Biochemist: The site on this acyl carrier protein from Actinocrinis sp. mixes exposed leucines and valines with acidic side chains. How does a nanobody cover the greasy parts without burying unpaired charges?

Target: MNARMLTLAPEQREAALREWLVHRLARYLGRLDIDPLVPLAEYGIDSLVALNLYGDVEEELGLPVDVTVVLDYPTVAALAEHLSQQADDSRAQSGTIAPGGTPPRDGRNSERSRP

Starting nanobody: QVQLVESGGGLVQPGGSLRLSCAASGSDFRTLIMGWYRQAPGKQRELVAHILDNGIILYADSVKGRFTISRDNAKNTVYLQMNSLKPEDTAVYYCNELYVPPDVERPRVSDVKVSWGQGTQVTVSS

Co-folded model of the target and the binder:
């Protein structure tokens, strides 16, 4: 785990993010088999647990999470796809993120998201 | 800081209805989510329903079709209409709100604040 997955090609990165998210959620819930296509709410996951997950994404993967957007993604698969795309946008904005370093602050993330 | 006050709890017979209200007060915050949780004796607090600022709603499976969450943005108030109540719905019901500073265009997780109400008792008993 770590920022190395963010340098993968988009499809590989999305798959790695799915696996990372599944593993993290499985530990939160004490369960072994999280289905990335099942809505998180069906596992009893509320917005507070989801916020903890998003905090882990920011802290451990160095990927800034816009909480007004990410709350619209109710499955691991949808979230992983979004985060994979966001990683490309973040790298393009900041140029180069050093391996294992803290990503530069990015003050631009005013993407329009549909309600 | 946002302060939340629940009301509308009480004693009701099975099959009955109650409507909970949760009024948010405070200055100058942008609401992300308002929601209802409940905690029965000896159990962990669980989500009942929440509504995002964009109108997306989520219900726990155990209440789908019986409970309806709604929001009146002008009053900063969220409601929970509870119909077809069952003894297993007996719990203390808590309102919460997740919110951010209004001047942060793309808030991060560290900007999110959470407020909880004091809770209101709902008892479903013959």
């Amino acid at each position: 785990m770590n920022a190395r997955m963010l340098t993968l090609a988009p499809e590989q990165r999305e798959a790695a993010l799915r696996e990372w998210l599944v593993h993290r959620l499985a530990r939160y819930l004490g369960r072994l088999d999280i289905d990335p296509l099942v809505p998180l709410a069906e596992y009893g996951i509320d917005s507070l647990v989801a916020l903890n997950l998003y905090g882990d994404v920011e802290e451990e993967l160095g990927l800034p999470v816009d909480v007004t957007v990410v709350l619209d993604y109710p499955t691991v698969a949808a979230l992983a796809e979004h985060l994979s795309q966001q990683a490309d946008d973040s790298r393009a904005q900041s140029g180069t993120i050093a391996p294992g370093g803290t990503p530069p602050r990015d003050g631009r993330n005013s993407e329009r998201s549909r309600p | 800081q946002v302060q939340l006050v629940e009301s509308g709890g009480g004693l009701v017979q099975p099959g009955g209805s109650l409507r909970l209200s949760c009024a948010a007060s405070g200055s100058d915050f942008r609401t992300l989510i308002m929601g209802w949780y409940r905690q029965a004796p000896g159990k962990q607090r669980e989500l009942v329903a929440h509504i995002l600022d964009n109108g997306i709603i989520l219900y726990a499976d155990s209440v789908k079709g019986r409970f309806t969450i709604s929001r009146d943005n002008a009053k900063n108030t969220v409601y929970l209409q509870m119909n077809s109540l069952k003894p297993e719905d007996t719990a203390v019901y808590y309102c919460n709100e997740l919110y951010v500073p209004p001047d942060v265009e793309r808030p991060r997780v560290s900007d999110v604040k959470v407020s909880w109400g004091q809770g209101t008792q709902v008892t479903v008993s013959s």

Structural biologist: Every structure and effect here is a prediction, with no binding measurements behind it. Numbering runs sequentially along each chain, without an antibody scheme. Initially, CDR3 lies across the target's L48, L51 and V67, while CDR1 and CDR2 reach its T68, L71 and D72. We compare each design with the reference, the best one so far.

Biochemist: Take L98W/R106V in CDR3. L98 rests on the target's L48, and R106 grazes its D66.

Structural biologist: Computed binding goes down sharply, and no reliable pose emerges. Tryptophan may be too bulky there, but either mutation could be responsible.

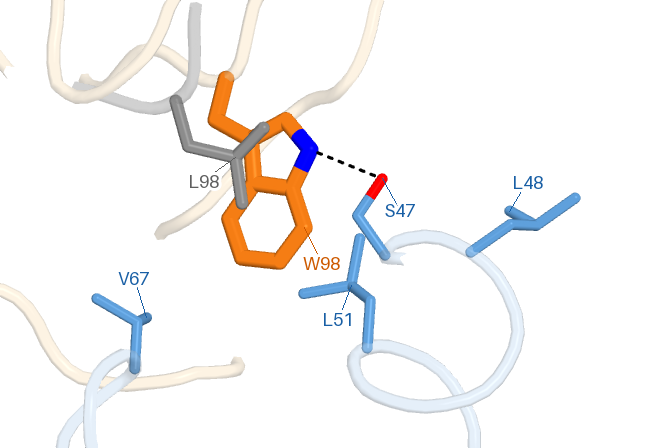
L98W near target S47, L48, L51 and V67, with the old side chain gray, the new one orange and target residues blue. The close-ups each come from a single predicted structure, whose polar contacts are dashed; the discussion ignores those that don't recur across predictions.

Biochemist: What about R108K, also in CDR3? The arginine lies against the target's P64.

Structural biologist: It scores level with the reference, so arginine stays. Lysine brushes the target's E58, V65 and V67, and the binder's V109 gains a backbone hydrogen bond to E58. One long, positive side chain seems able to replace another.

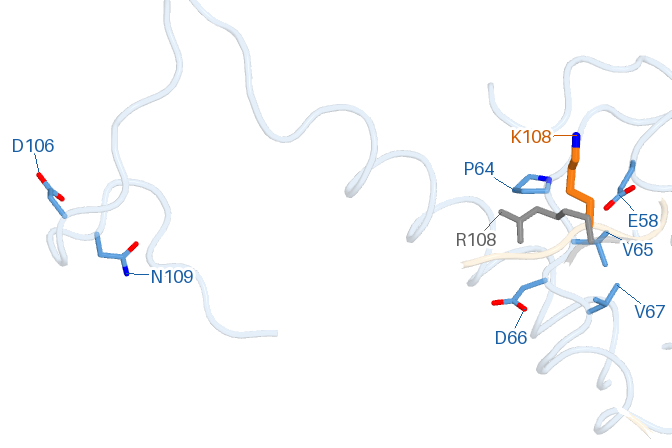
R108K beside target E58, P64, V65 and V67.

Biochemist: And R108F, replacing that same arginine with a ring?

Structural biologist: That is a large predicted loss, with no dependable placement of the binder. Phenylalanine lacks both charge and flexibility, which may matter near the target's acidic E58.

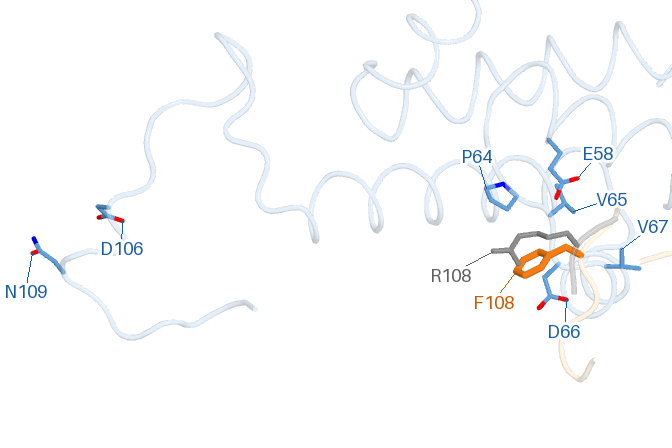
R108F beside target E58, P64, V65 and V67.

Biochemist: D53S changes a CDR2 residue that has no consistent contact with the target.

Structural biologist: Computed binding goes up, and this becomes the reference. Serine makes no lasting contact either, so contacts don't explain the gain. Removing a negative charge near an acidic surface might help.

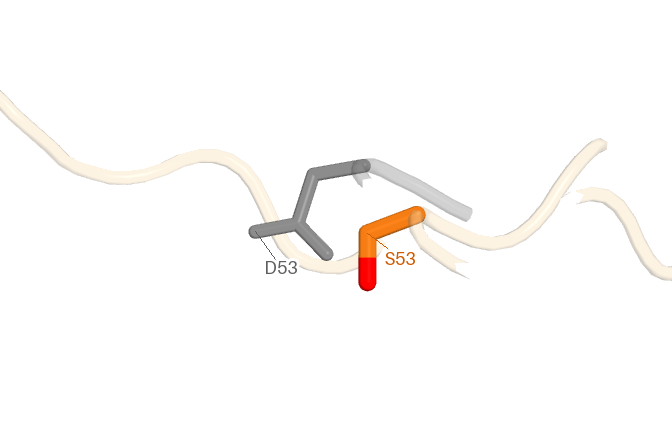
D53S, with no target residue near enough to draw.

Biochemist: In this reference, the binder's R108 leans on the target's E58 and P64. What does R108Y do?

Structural biologist: The design scores far below the reference. Tyrosine touches P64 and the target's own R108, but no longer E58, while the binder's V109 picks up target V65. A hydroxyl on the ring apparently cannot make up for the missing charge.

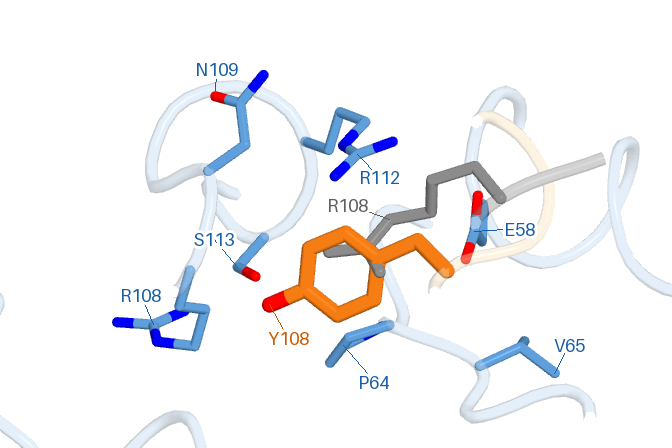
R108Y among target E58, P64, V65 and R108.

Biochemist: How about L52I in CDR2, where leucine meets the target's L71?

Structural biologist: Computed binding is essentially unchanged, and leucine stays. Isoleucine also meets L71, and the binder's R108 gains a salt bridge to target E58. The two isomers seem to offer equivalent hydrophobic cover.

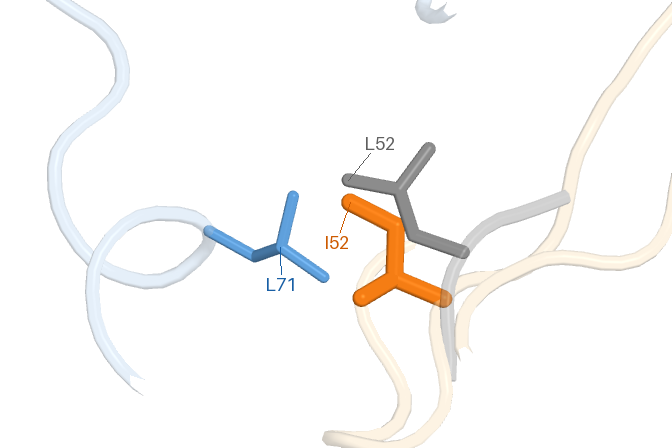
L52I next to target L71.

Biochemist: Consider P107D in CDR3. The proline sits on the target's V67 and T68, with a backbone-to-backbone hydrogen bond to V67.

Structural biologist: It is computed to be about neutral and is not kept. Aspartate has no steady partner, and the nanobody docks differently, so this says little about whether the original pose tolerates it.

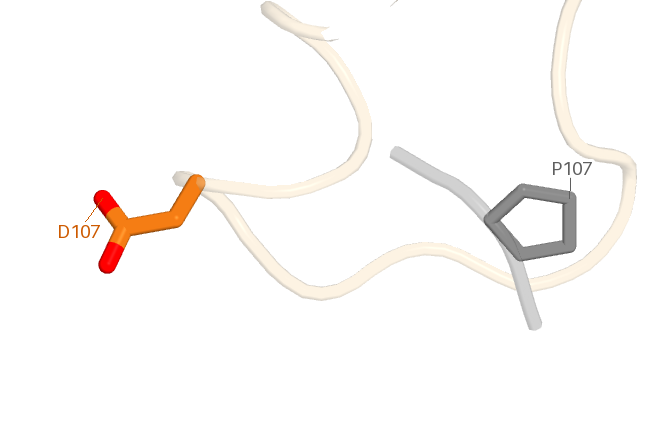
P107D, with the old binder laid onto the new pose and no target residue close enough to draw.

Biochemist: And R106K/R108N? The binder's R106 now hydrogen-bonds to target Q93, and its R108 still contacts E58 and P64.

Structural biologist: This design is less likely to bind, by the model. Lysine finds no regular partner, and asparagine only skims the target's E58 and P64 through V67. Losing charge and reach at 108 would fit, though R106K may contribute.

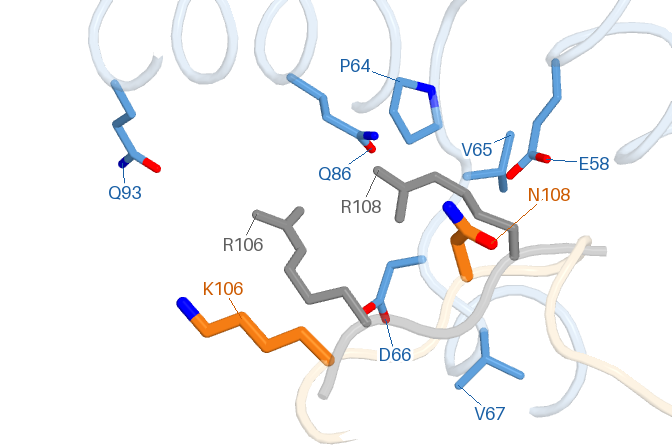
R106K/R108N with target E58, P64, V67 and Q93.

Biochemist: L32V/P107L pairs CDR1 with CDR3. Both original residues rest on the target's V67 and T68.

Structural biologist: The pair is computed to be strongly unfavorable, and the complex has no convincing pose. Shortening one side chain while removing proline's backbone restraint could disrupt their shared patch, but the effects can't be separated.

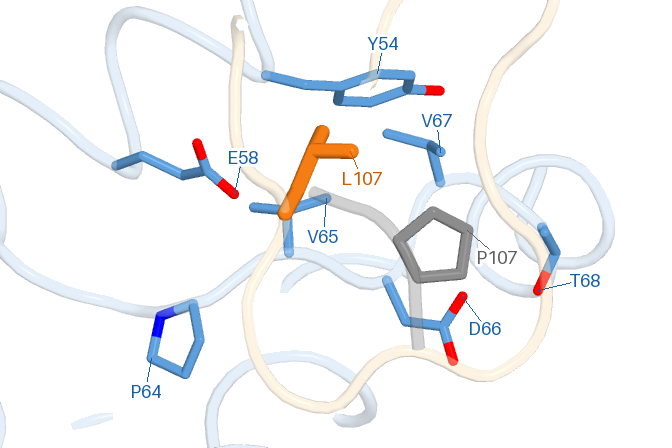
P107L near target V67 and T68, with the variant laid onto the earlier design's pose.

Biochemist: What happens with E105D, at a CDR3 glutamate that just reaches the target's D66?

Structural biologist: There is no appreciable predicted gain or loss, so the reference stands. Aspartate keeps the charge and makes no stable contact, suggesting that this acid's length matters little.

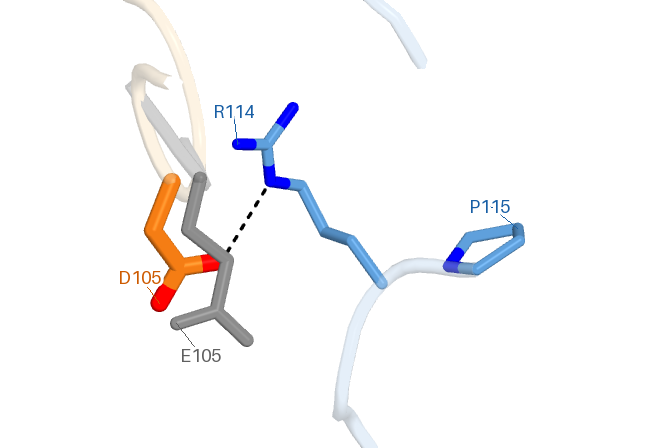
E105D with target R114 and P115.

Biochemist: Then L52T/E105P changes both the leucine on target L71 and the glutamate grazing target D66.

Structural biologist: It scores above the reference and replaces it, with D53S retained. The pose shifts. T52 still touches L71, and also packs against and hydrogen-bonds to the target's D72. The binder's N54 settles against D72 and bonds to the backbone of target T68, while its P107 loses the backbone bond to V67. P105 has no consistent contact. Threonine plausibly suits the boundary between a leucine and an acid, but proline could also help by stiffening CDR3.

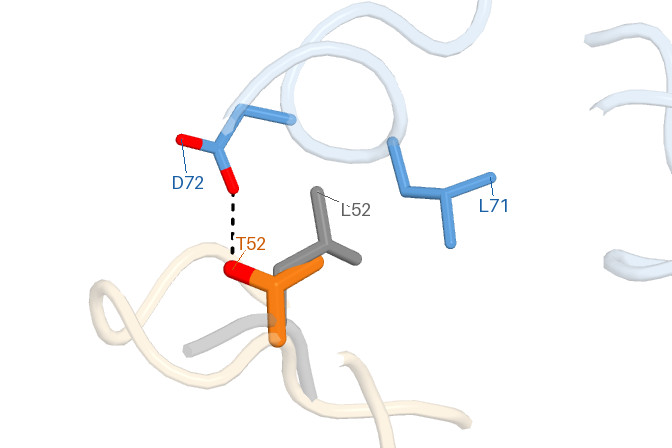
L52T beside target L71 and D72, with the old binder laid onto the new pose.

Biochemist: The binder's L32 now touches just the target's T68. How does L32F fare?

Structural biologist: Computed binding goes down. Phenylalanine keeps T68 and reaches target L51, but the binder's R30 leaves T68 and its I33 leaves target S47, as other contacts form nearby. The ring may add surface at the expense of its neighbors' fit.

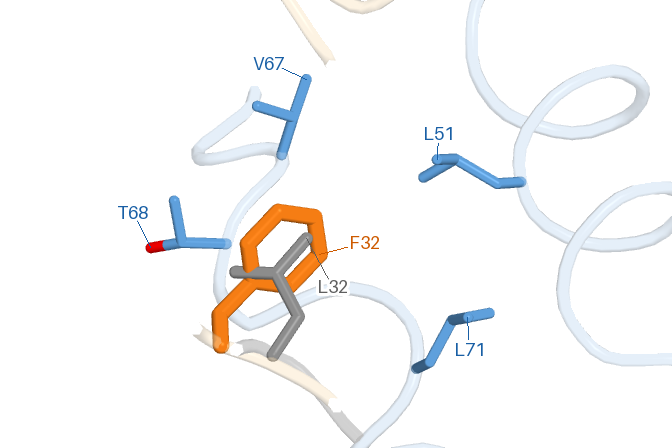
L32F among target L51, V67, T68 and L71.

Biochemist: And R108H/V112T in CDR3? Here R108 forms a salt bridge with target E58, and V112 lies on target L51.

Structural biologist: By the model, it is much less likely to bind. Histidine hydrogen-bonds to E58 and threonine still touches L51, but the pose moves, breaking the bonds from the binder's T52 to D72 and N54 to T68. A mostly neutral histidine or a hydroxyl against leucine could each be costly.

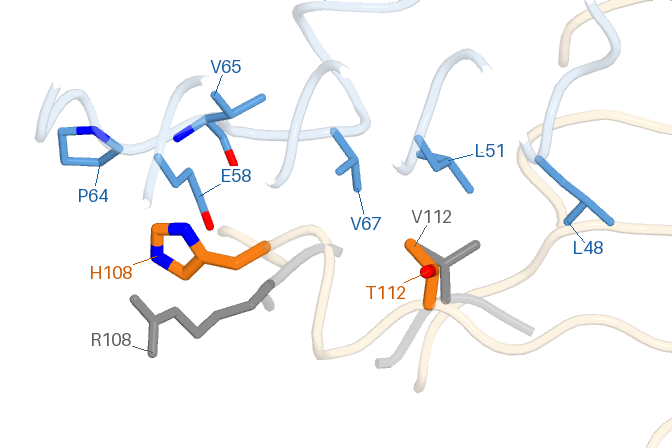
R108H/V112T with target L48, L51, E58 and P64.

Biochemist: V109F alters the CDR3 valine that sits against the target's L51 and G55.

Structural biologist: That design scores far below the reference and yields no trustworthy pose. Glycine lets a partner approach the helix closely, and a spot that fits valine probably lacks room for a ring.

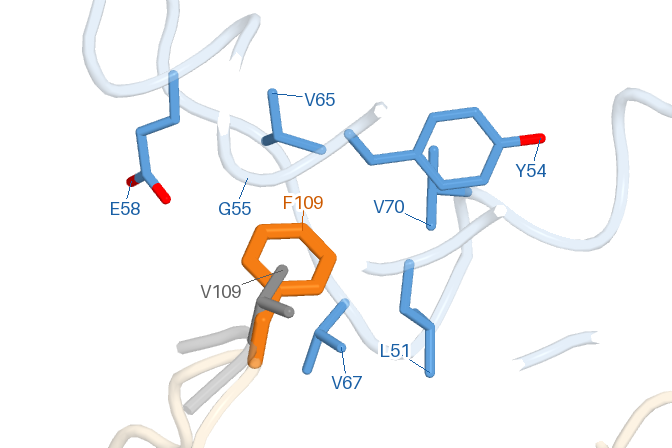
V109F among target L51, Y54, G55 and E58.

Biochemist: What of L32F/N54D? L32 contacts target T68, while CDR2's N54 hydrogen-bonds to the T68 backbone and to D72.

Structural biologist: The predicted loss is large. In a shifted pose, F32 lies on target V67 and L71, D54 has no steady contact, and T52 lets go of D72. Since L32F alone costs less, N54D probably adds to the damage by replacing a hydrogen-bond donor with a charge that D72 repels.

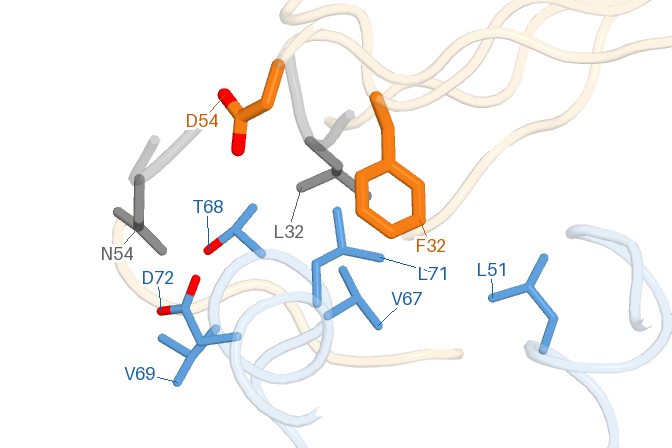
L32F/N54D with target V67, T68, L71 and D72.

Biochemist: And T52S? That threonine touches the target's L71 and D72 and hydrogen-bonds to the latter.

Structural biologist: It is computed to be unfavorable. Serine retains the hydroxyl yet holds neither contact, the pose shifts, and the binder's R108 loses its salt bridge to E58. Threonine's methyl probably supplies packing that keeps the hydroxyl in place.

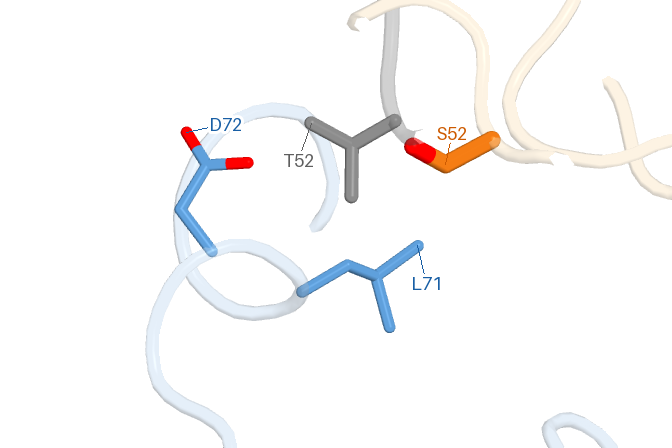
T52S next to target L71 and D72.

Biochemist: Which design comes out best overall?

Structural biologist: The one carrying L52T/D53S/E105P. Its predicted binding is far above that of the start, though the modelled interface is only moderately confident.

Final nanobody: QVQLVESGGGLVQPGGSLRLSCAASGSDFRTLIMGWYRQAPGKQRELVAHITSNGIILYADSVKGRFTISRDNAKNTVYLQMNSLKPEDTAVYYCNELYVPPDVPRPRVSDVKVSWGQGTQVTVSS

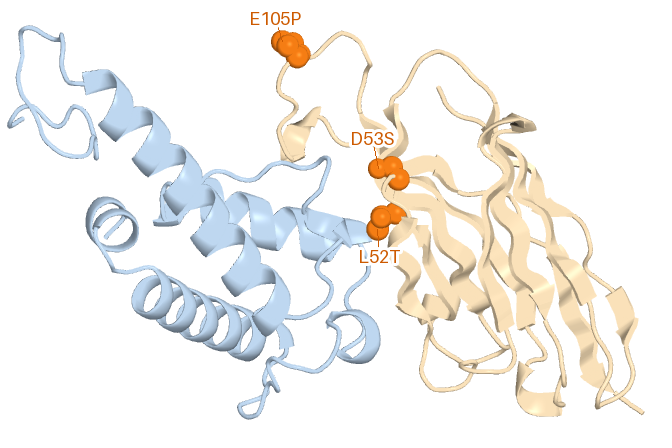
The final complex, with the target pale blue, the binder pale orange and side chains that differ from the start as orange spheres.

Biochemist: So what does this target want from a binder?

Structural biologist: The predictions favor compact hydrophobic side chains over its greasy patch, with polar partners for the flanking acids. The binder's L98 and V114 cover target L48, V109 and V112 cover L51, P107 covers V67, L32 covers T68, and I33 covers L71. Few of these are probed singly, but phenylalanine at 32 or 109 lowers computed binding.

At one edge, the target's E58 appears to want a long, positive side chain at binder position 108, arginine or lysine, and aromatic rings there fare poorly. At the other, its L71 and D72 suit T52, with both methyl and hydroxyl, and the hydrogen-bond donor N54. The predictions favor serine at 53, and proline at 105 in combination with T52. They argue against trimming 52 to serine, and against placing acids at 53 or, probably, 54.